The surface that this binder covered on photosystem II extrinsic protein V ran from a polar helix, across loops displaying tyrosines and prolines, to a patch carrying both acidic and basic side chains. The binder was a three-helix miniprotein of 67 residues. Everything said here about binding, structures and outcomes alike, was computed rather than measured.

Target sequence: ARQIPPVALSPTESITFTEAQLARGKQLFNRACAQCHVGGQTYPNPDVTLKLSDLEGATPPRDNVLAIVDYIKNPVTYDGVESLVEYHPNTQLLSEYPRLRNLTDEDLKLIAGYILVQAKTVPGWGGTKSESHSDLSAYL

Starting binder sequence: MSFIERVVKFFEEKGVFEDLGYSKEEKEEFARESLRLHFKFLGLYDPEDIDEVPQEKVEEFVKKYLL

Each variant was compared with the parent sequence, the best design up to that point. Substitutions always refer to the binder.

D19Y/R36H decreased predicted affinity. The loop residue D19 lost its backbone hydrogen bond to target Q27, and histidine in helix 2 did not keep arginine's hydrogen bond to the backbone of target E96. The binder also shifted, and this variant alone could not divide the blame.

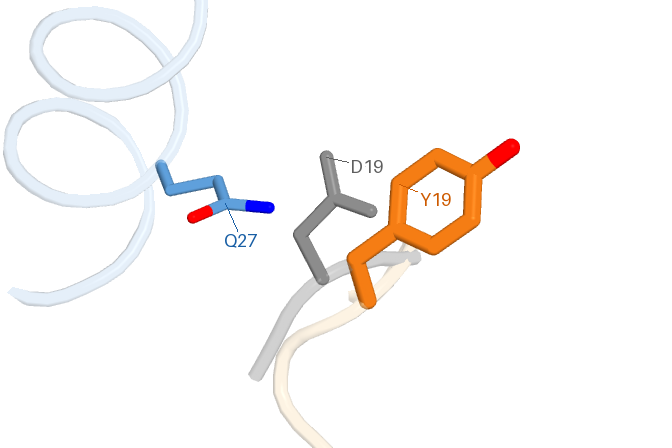
D19Y beside target Q27, with the old side chain in gray, the new one in orange and target residues in blue. These views use one predicted model apiece and draw its polar contacts as dashes; the text counts only contacts that most of the models share.

F10M/V16H/H38L was predicted to be very harmful. In the parent sequence, F10 in helix 1 lay against target Y43, V16 in the loop against target N30, A34 and V38, and H38 in helix 2 against target C36, Y43 and P44. The variant could not be placed reliably, so its contacts were unknown.

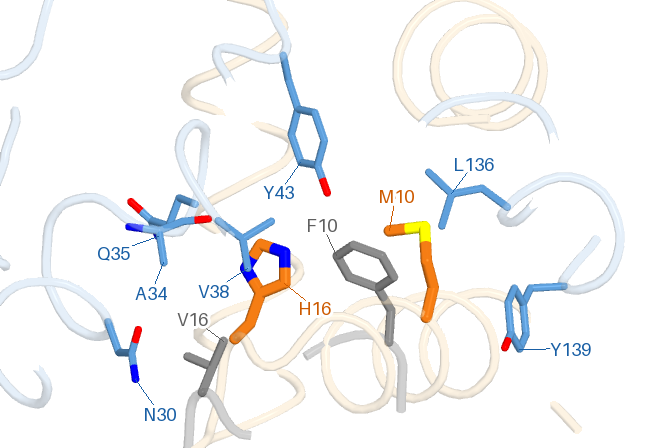
V16H and F10M near target N30, A34, V38 and Y43.

L42Y, in helix 2, left predicted affinity about the same. Tyrosine kept leucine's contact with target P44 and added hydrogen bonds to the backbone of target Y43 and P44, while binder E18 lost its salt bridge to target K26. Extra hydrogen bonds need not pay, since polar groups give up water to form them.

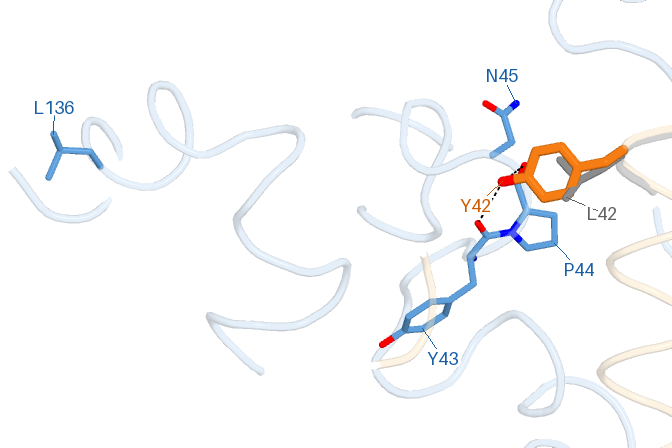
L42Y with target Y43, P44 and N45.

With V16H/F30W/S34Q, predicted affinity fell sharply, and no dependable binding arrangement emerged. Binder F30 had rested against target R31, Q35 and R99, and binder S34 had hydrogen-bonded to the backbone of target Q35. All three replacements were larger, so crowding was a plausible cause.

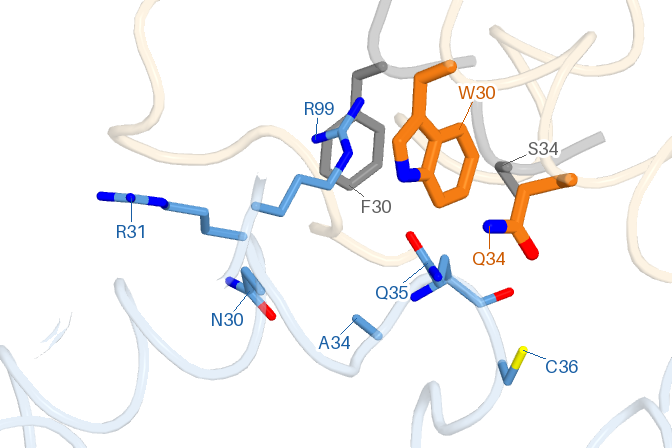
F30W and S34Q near target R31, Q35 and R99.

R36H alone was predicted to be harmless, although it brought no gain. The hydrogen bond to the backbone of target E96 disappeared, so it seemed dispensable here. This pointed to D19Y, alone or in combination, as the trouble in the first variant.

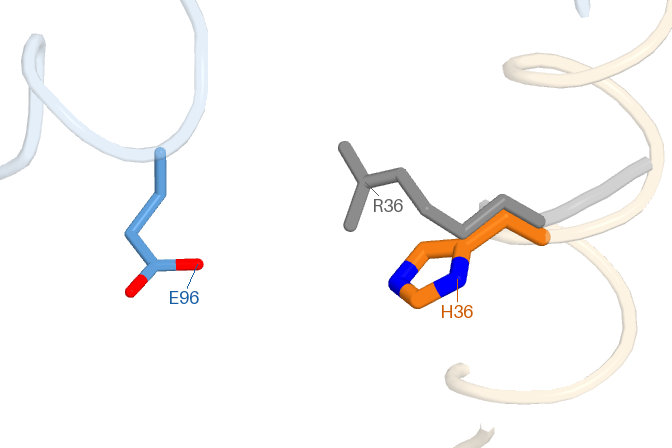
R36H beside target E96.

G15S/F41Y increased predicted affinity and became the parent sequence. Loop position 15 still only grazed target N30, and the ring at position 41 in helix 2 still met target P44, N45 and Y87. These unchanged contacts did not explain the gain.

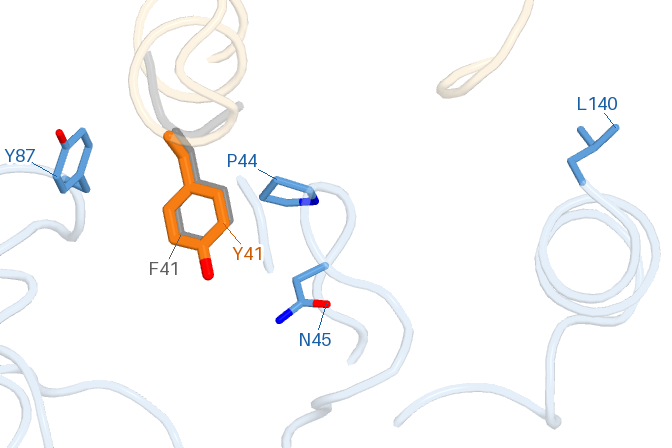
F41Y among target P44, N45 and Y87.

F30Y/Y41F made little difference to predicted affinity and was not kept. Tyrosine at position 30 preserved the old packing and added hydrogen bonds to the backbone of target N30 and Q35, while position 41 lost touch with target N45. Opposing effects may have cancelled.

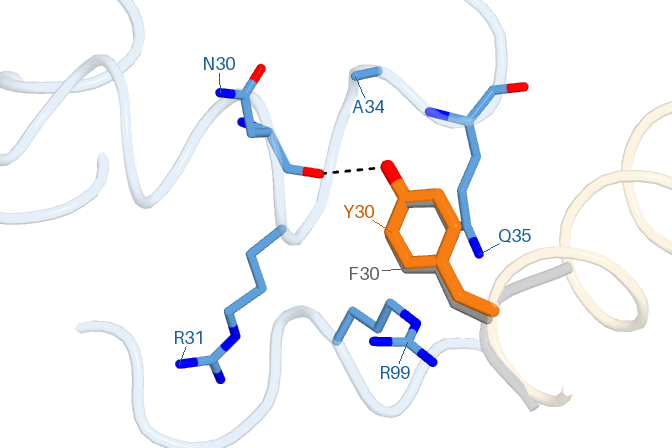
F30Y with target N30, R31, Q35 and R99.

The loop substitution Y22E was predicted to be harmful. It traded a hydrogen bond to target R99 for a salt bridge with target R31, and binder V16 lost its backbone hydrogen bond to target N30. The new charge pair may have pulled the loop from a better position.

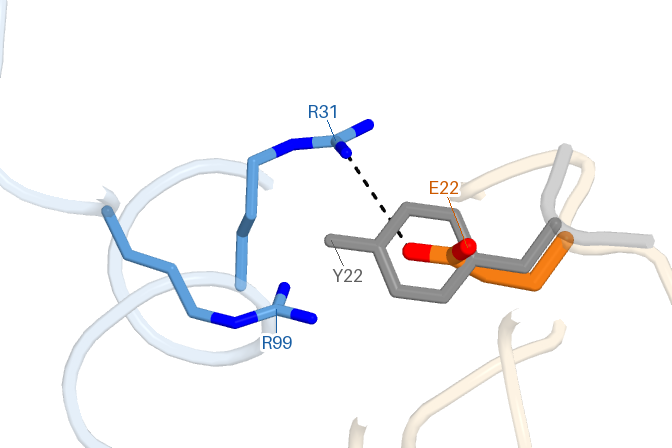
Y22E with target R31 and R99.

F10G/F30E greatly decreased predicted affinity, leaving the binder's placement uncertain. It removed the rings that had covered target Y43 and target R31, Q35 and R99. Glycine also tends to destabilize helices, so both packing and folding may have suffered.

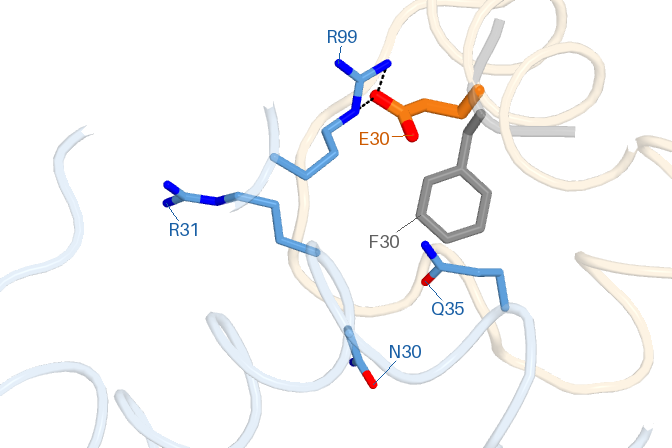
F30E near target R31, Q35 and R99.

Y41F on its own lowered predicted affinity. The ring still touched target P44, N45 and Y87, although binder L42 lost contact with target P44 and binder V16 its hydrogen bond to target N30. This suggested that tyrosine had contributed to the G15S/F41Y gain, though its hydroxyl had no evident partner.

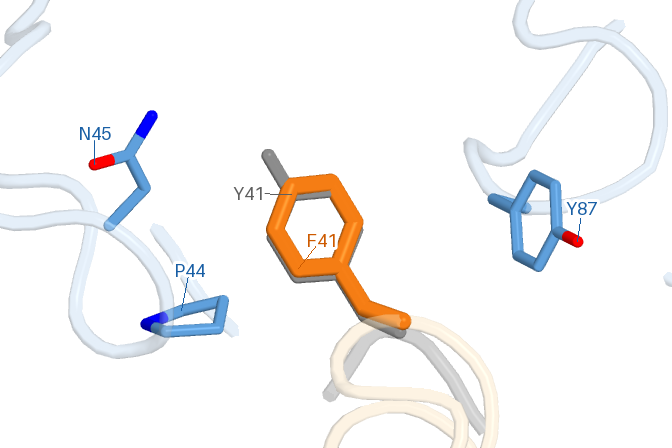
Y41F among target P44, N45 and Y87.

L37I/Y41F/F61Y was predicted to be slightly helpful, and all three substitutions were carried forward. Isoleucine in helix 2 reached target P89 as well as Y97, position 41 kept its partners, and position 61 in helix 3 began to brush target Y43 and P44. Since Y41F alone had been unfavorable, one or both of its companions probably compensated, perhaps through the better fit of the isoleucine.

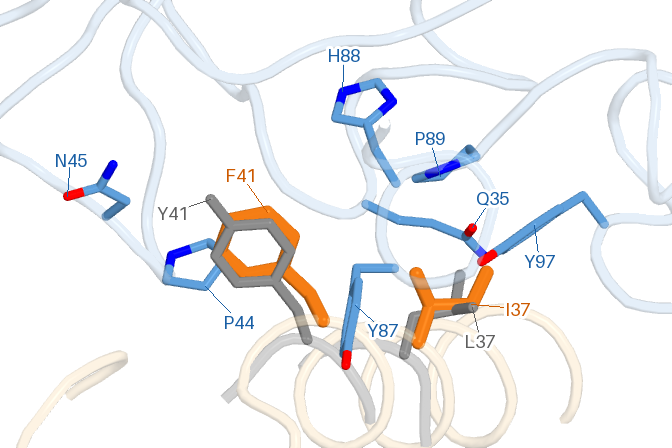
Y41F and L37I with target P44, Y87, P89 and Y97.

Predicted affinity increased with Y65R, which gave the next parent sequence. Tyrosine in helix 3 had scarcely reached target Y43, whereas arginine hydrogen-bonded to that residue's backbone and lay against target P46. A long, flexible side chain ending in hydrogen-bond donors apparently suited this target loop.

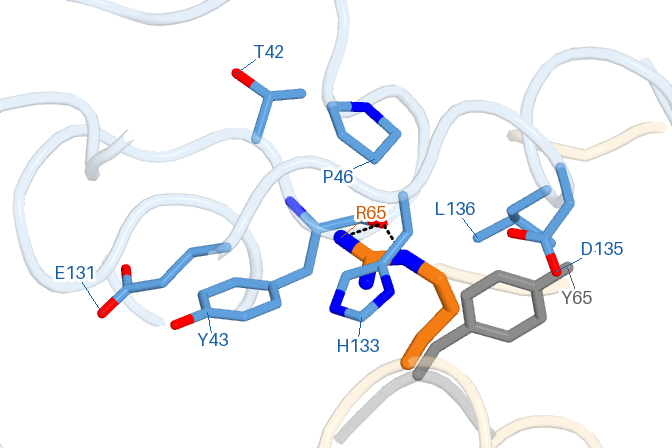
Y65R near target T42, Y43 and P46.

E33N/R65Y caused a large decrease in predicted affinity. Binder E33 in helix 2 had formed a salt bridge with target R99 and a hydrogen bond to target Q35, and the shorter, neutral asparagine hardly reached either. Tyrosine at position 65 touched target Y43 but lacked arginine's hydrogen bond, so two separate sites lost polar contacts together.

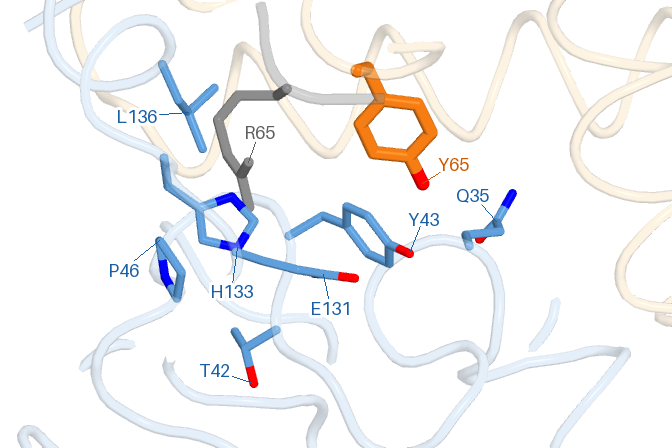
R65Y with target T42, Y43 and P46.

L20N/F41L/Y61L was predicted to be strongly harmful. The loop leucine had lain across target Q27, N30 and R31, and asparagine replaced that packing with hydrogen bonds to Q27 alone. Leucine at position 41 lost target N45, and at position 61 made no lasting contact. Reduced packing was a likely cause, but no substitution was isolated.

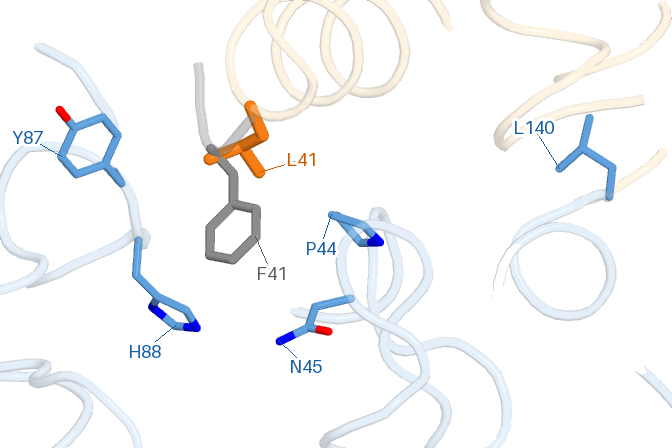
F41L near target P44, N45 and Y87.

For S15R/R36H, predicted affinity dropped steeply. Position 15 still only skimmed target N30. In this parent sequence, however, R36 made a salt bridge with target E96 as well as the backbone hydrogen bond, and histidine lost both. Because R36H had been tolerated earlier, either R36 had become more important or S15R carried a cost that its own contacts did not reveal.

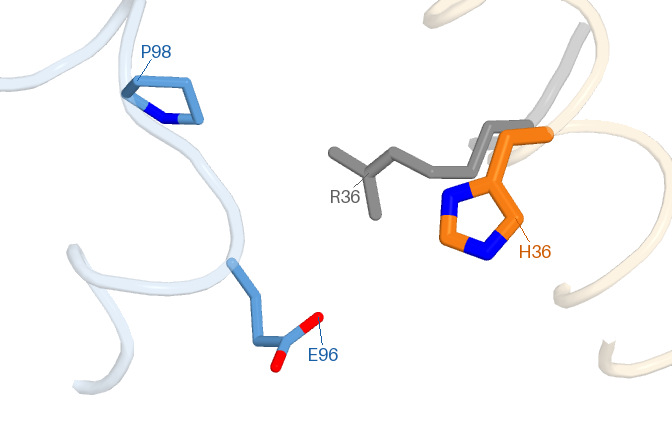
R36H with target E96 and P98.

S34T/Y61L/R65Y was predicted to do considerable harm. Threonine hydrogen-bonded to the side chain of target Q35 where serine had bonded to its backbone, and position 61 lost its faint contacts. Tyrosine at position 65 reached target D135 and A138, but gave up target P46 and the hydrogen bond to target Y43. The new contacts apparently could not cover the combined losses.

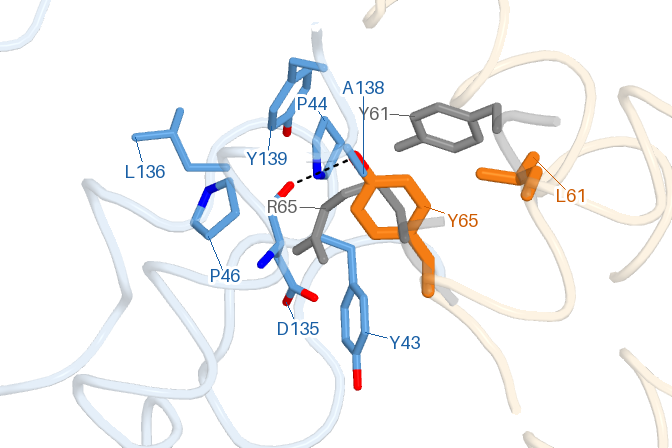
R65Y and Y61L near target Y43, P44, P46 and D135.

D19Y/R65N decreased predicted affinity. Position 19 exchanged its backbone hydrogen bond to target Q27 for packing, and position 65 barely reached target Y43. Asparagine can donate hydrogen bonds but was probably too short to replace arginine, although D19Y was also suspect.

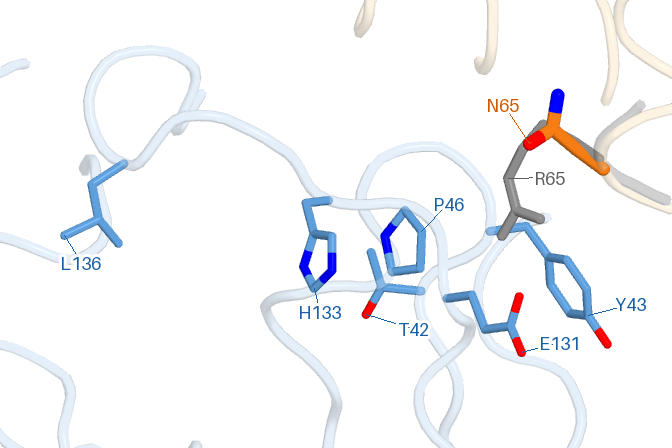
R65N beside target T42, Y43 and P46.

F10H/R65Y was predicted to be harmful. Histidine stayed against target Y43 and hydrogen-bonded to it, but lost phenylalanine's contact with target V38. Position 65 left target Y43 and P46 for target L136. Either substitution could have accounted for the decline.

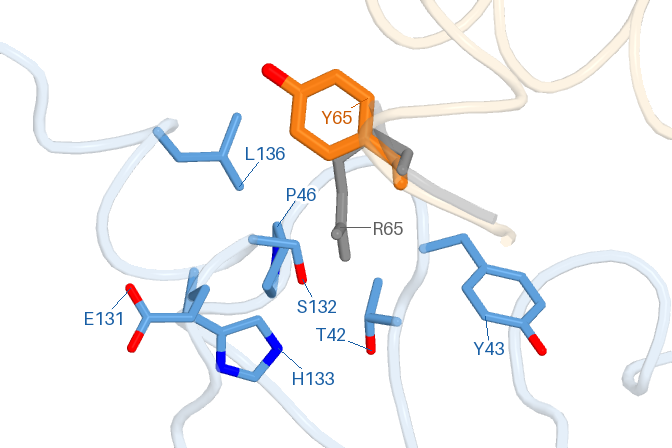
R65Y with target Y43, P46 and L136.

The best design overall was the parent sequence established by Y65R. It carried G15S/L37I/F61Y/Y65R, with position 41 back at phenylalanine, and its predicted affinity was far higher than that of the starting binder.

Final binder sequence: MSFIERVVKFFEEKSVFEDLGYSKEEKEEFARESLRIHFKFLGLYDPEDIDEVPQEKVEEYVKKRLL

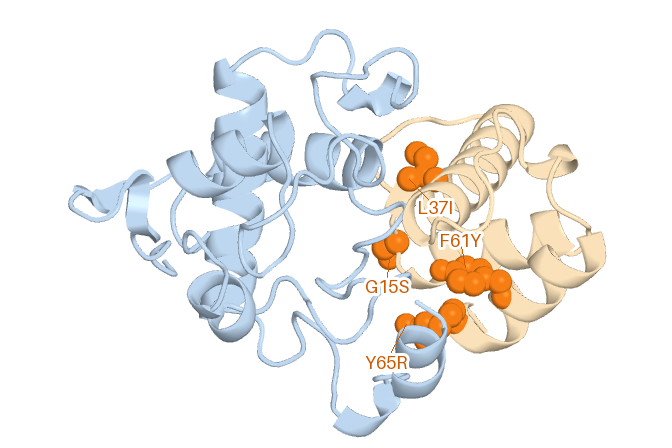
The whole final complex, with the target in pale blue, the binder in pale orange and the side chains that differ from the start as orange spheres.

Against this target, the predictions most clearly favored arginine at binder position 65, reaching the backbone of target Y43 and the ring of target P46. They also favored keeping a broad layer of packing: binder F10 on target V38 and Y43, binder V16 and L20 around target N30, and aromatic rings at binder positions 30 and 41, facing target Q35 and P44 respectively. Tyrosine did better than phenylalanine at position 41 in the only direct comparison. Support for binder S15, I37 and Y61, like that for most of the packing residues, came only from combined substitutions.

Among the binder's polar residues, the predictions favored Y22 and an acidic E33 facing target R99, a small S34 against target Q35, and possibly a basic R36 near target E96. They disfavored variants that stripped the rings from positions 10 and 30, enlarged several contact residues at once, put tyrosine at position 19 or removed arginine from position 65. A new hydrogen bond or salt bridge was no guarantee of higher predicted affinity, particularly when it displaced an existing contact.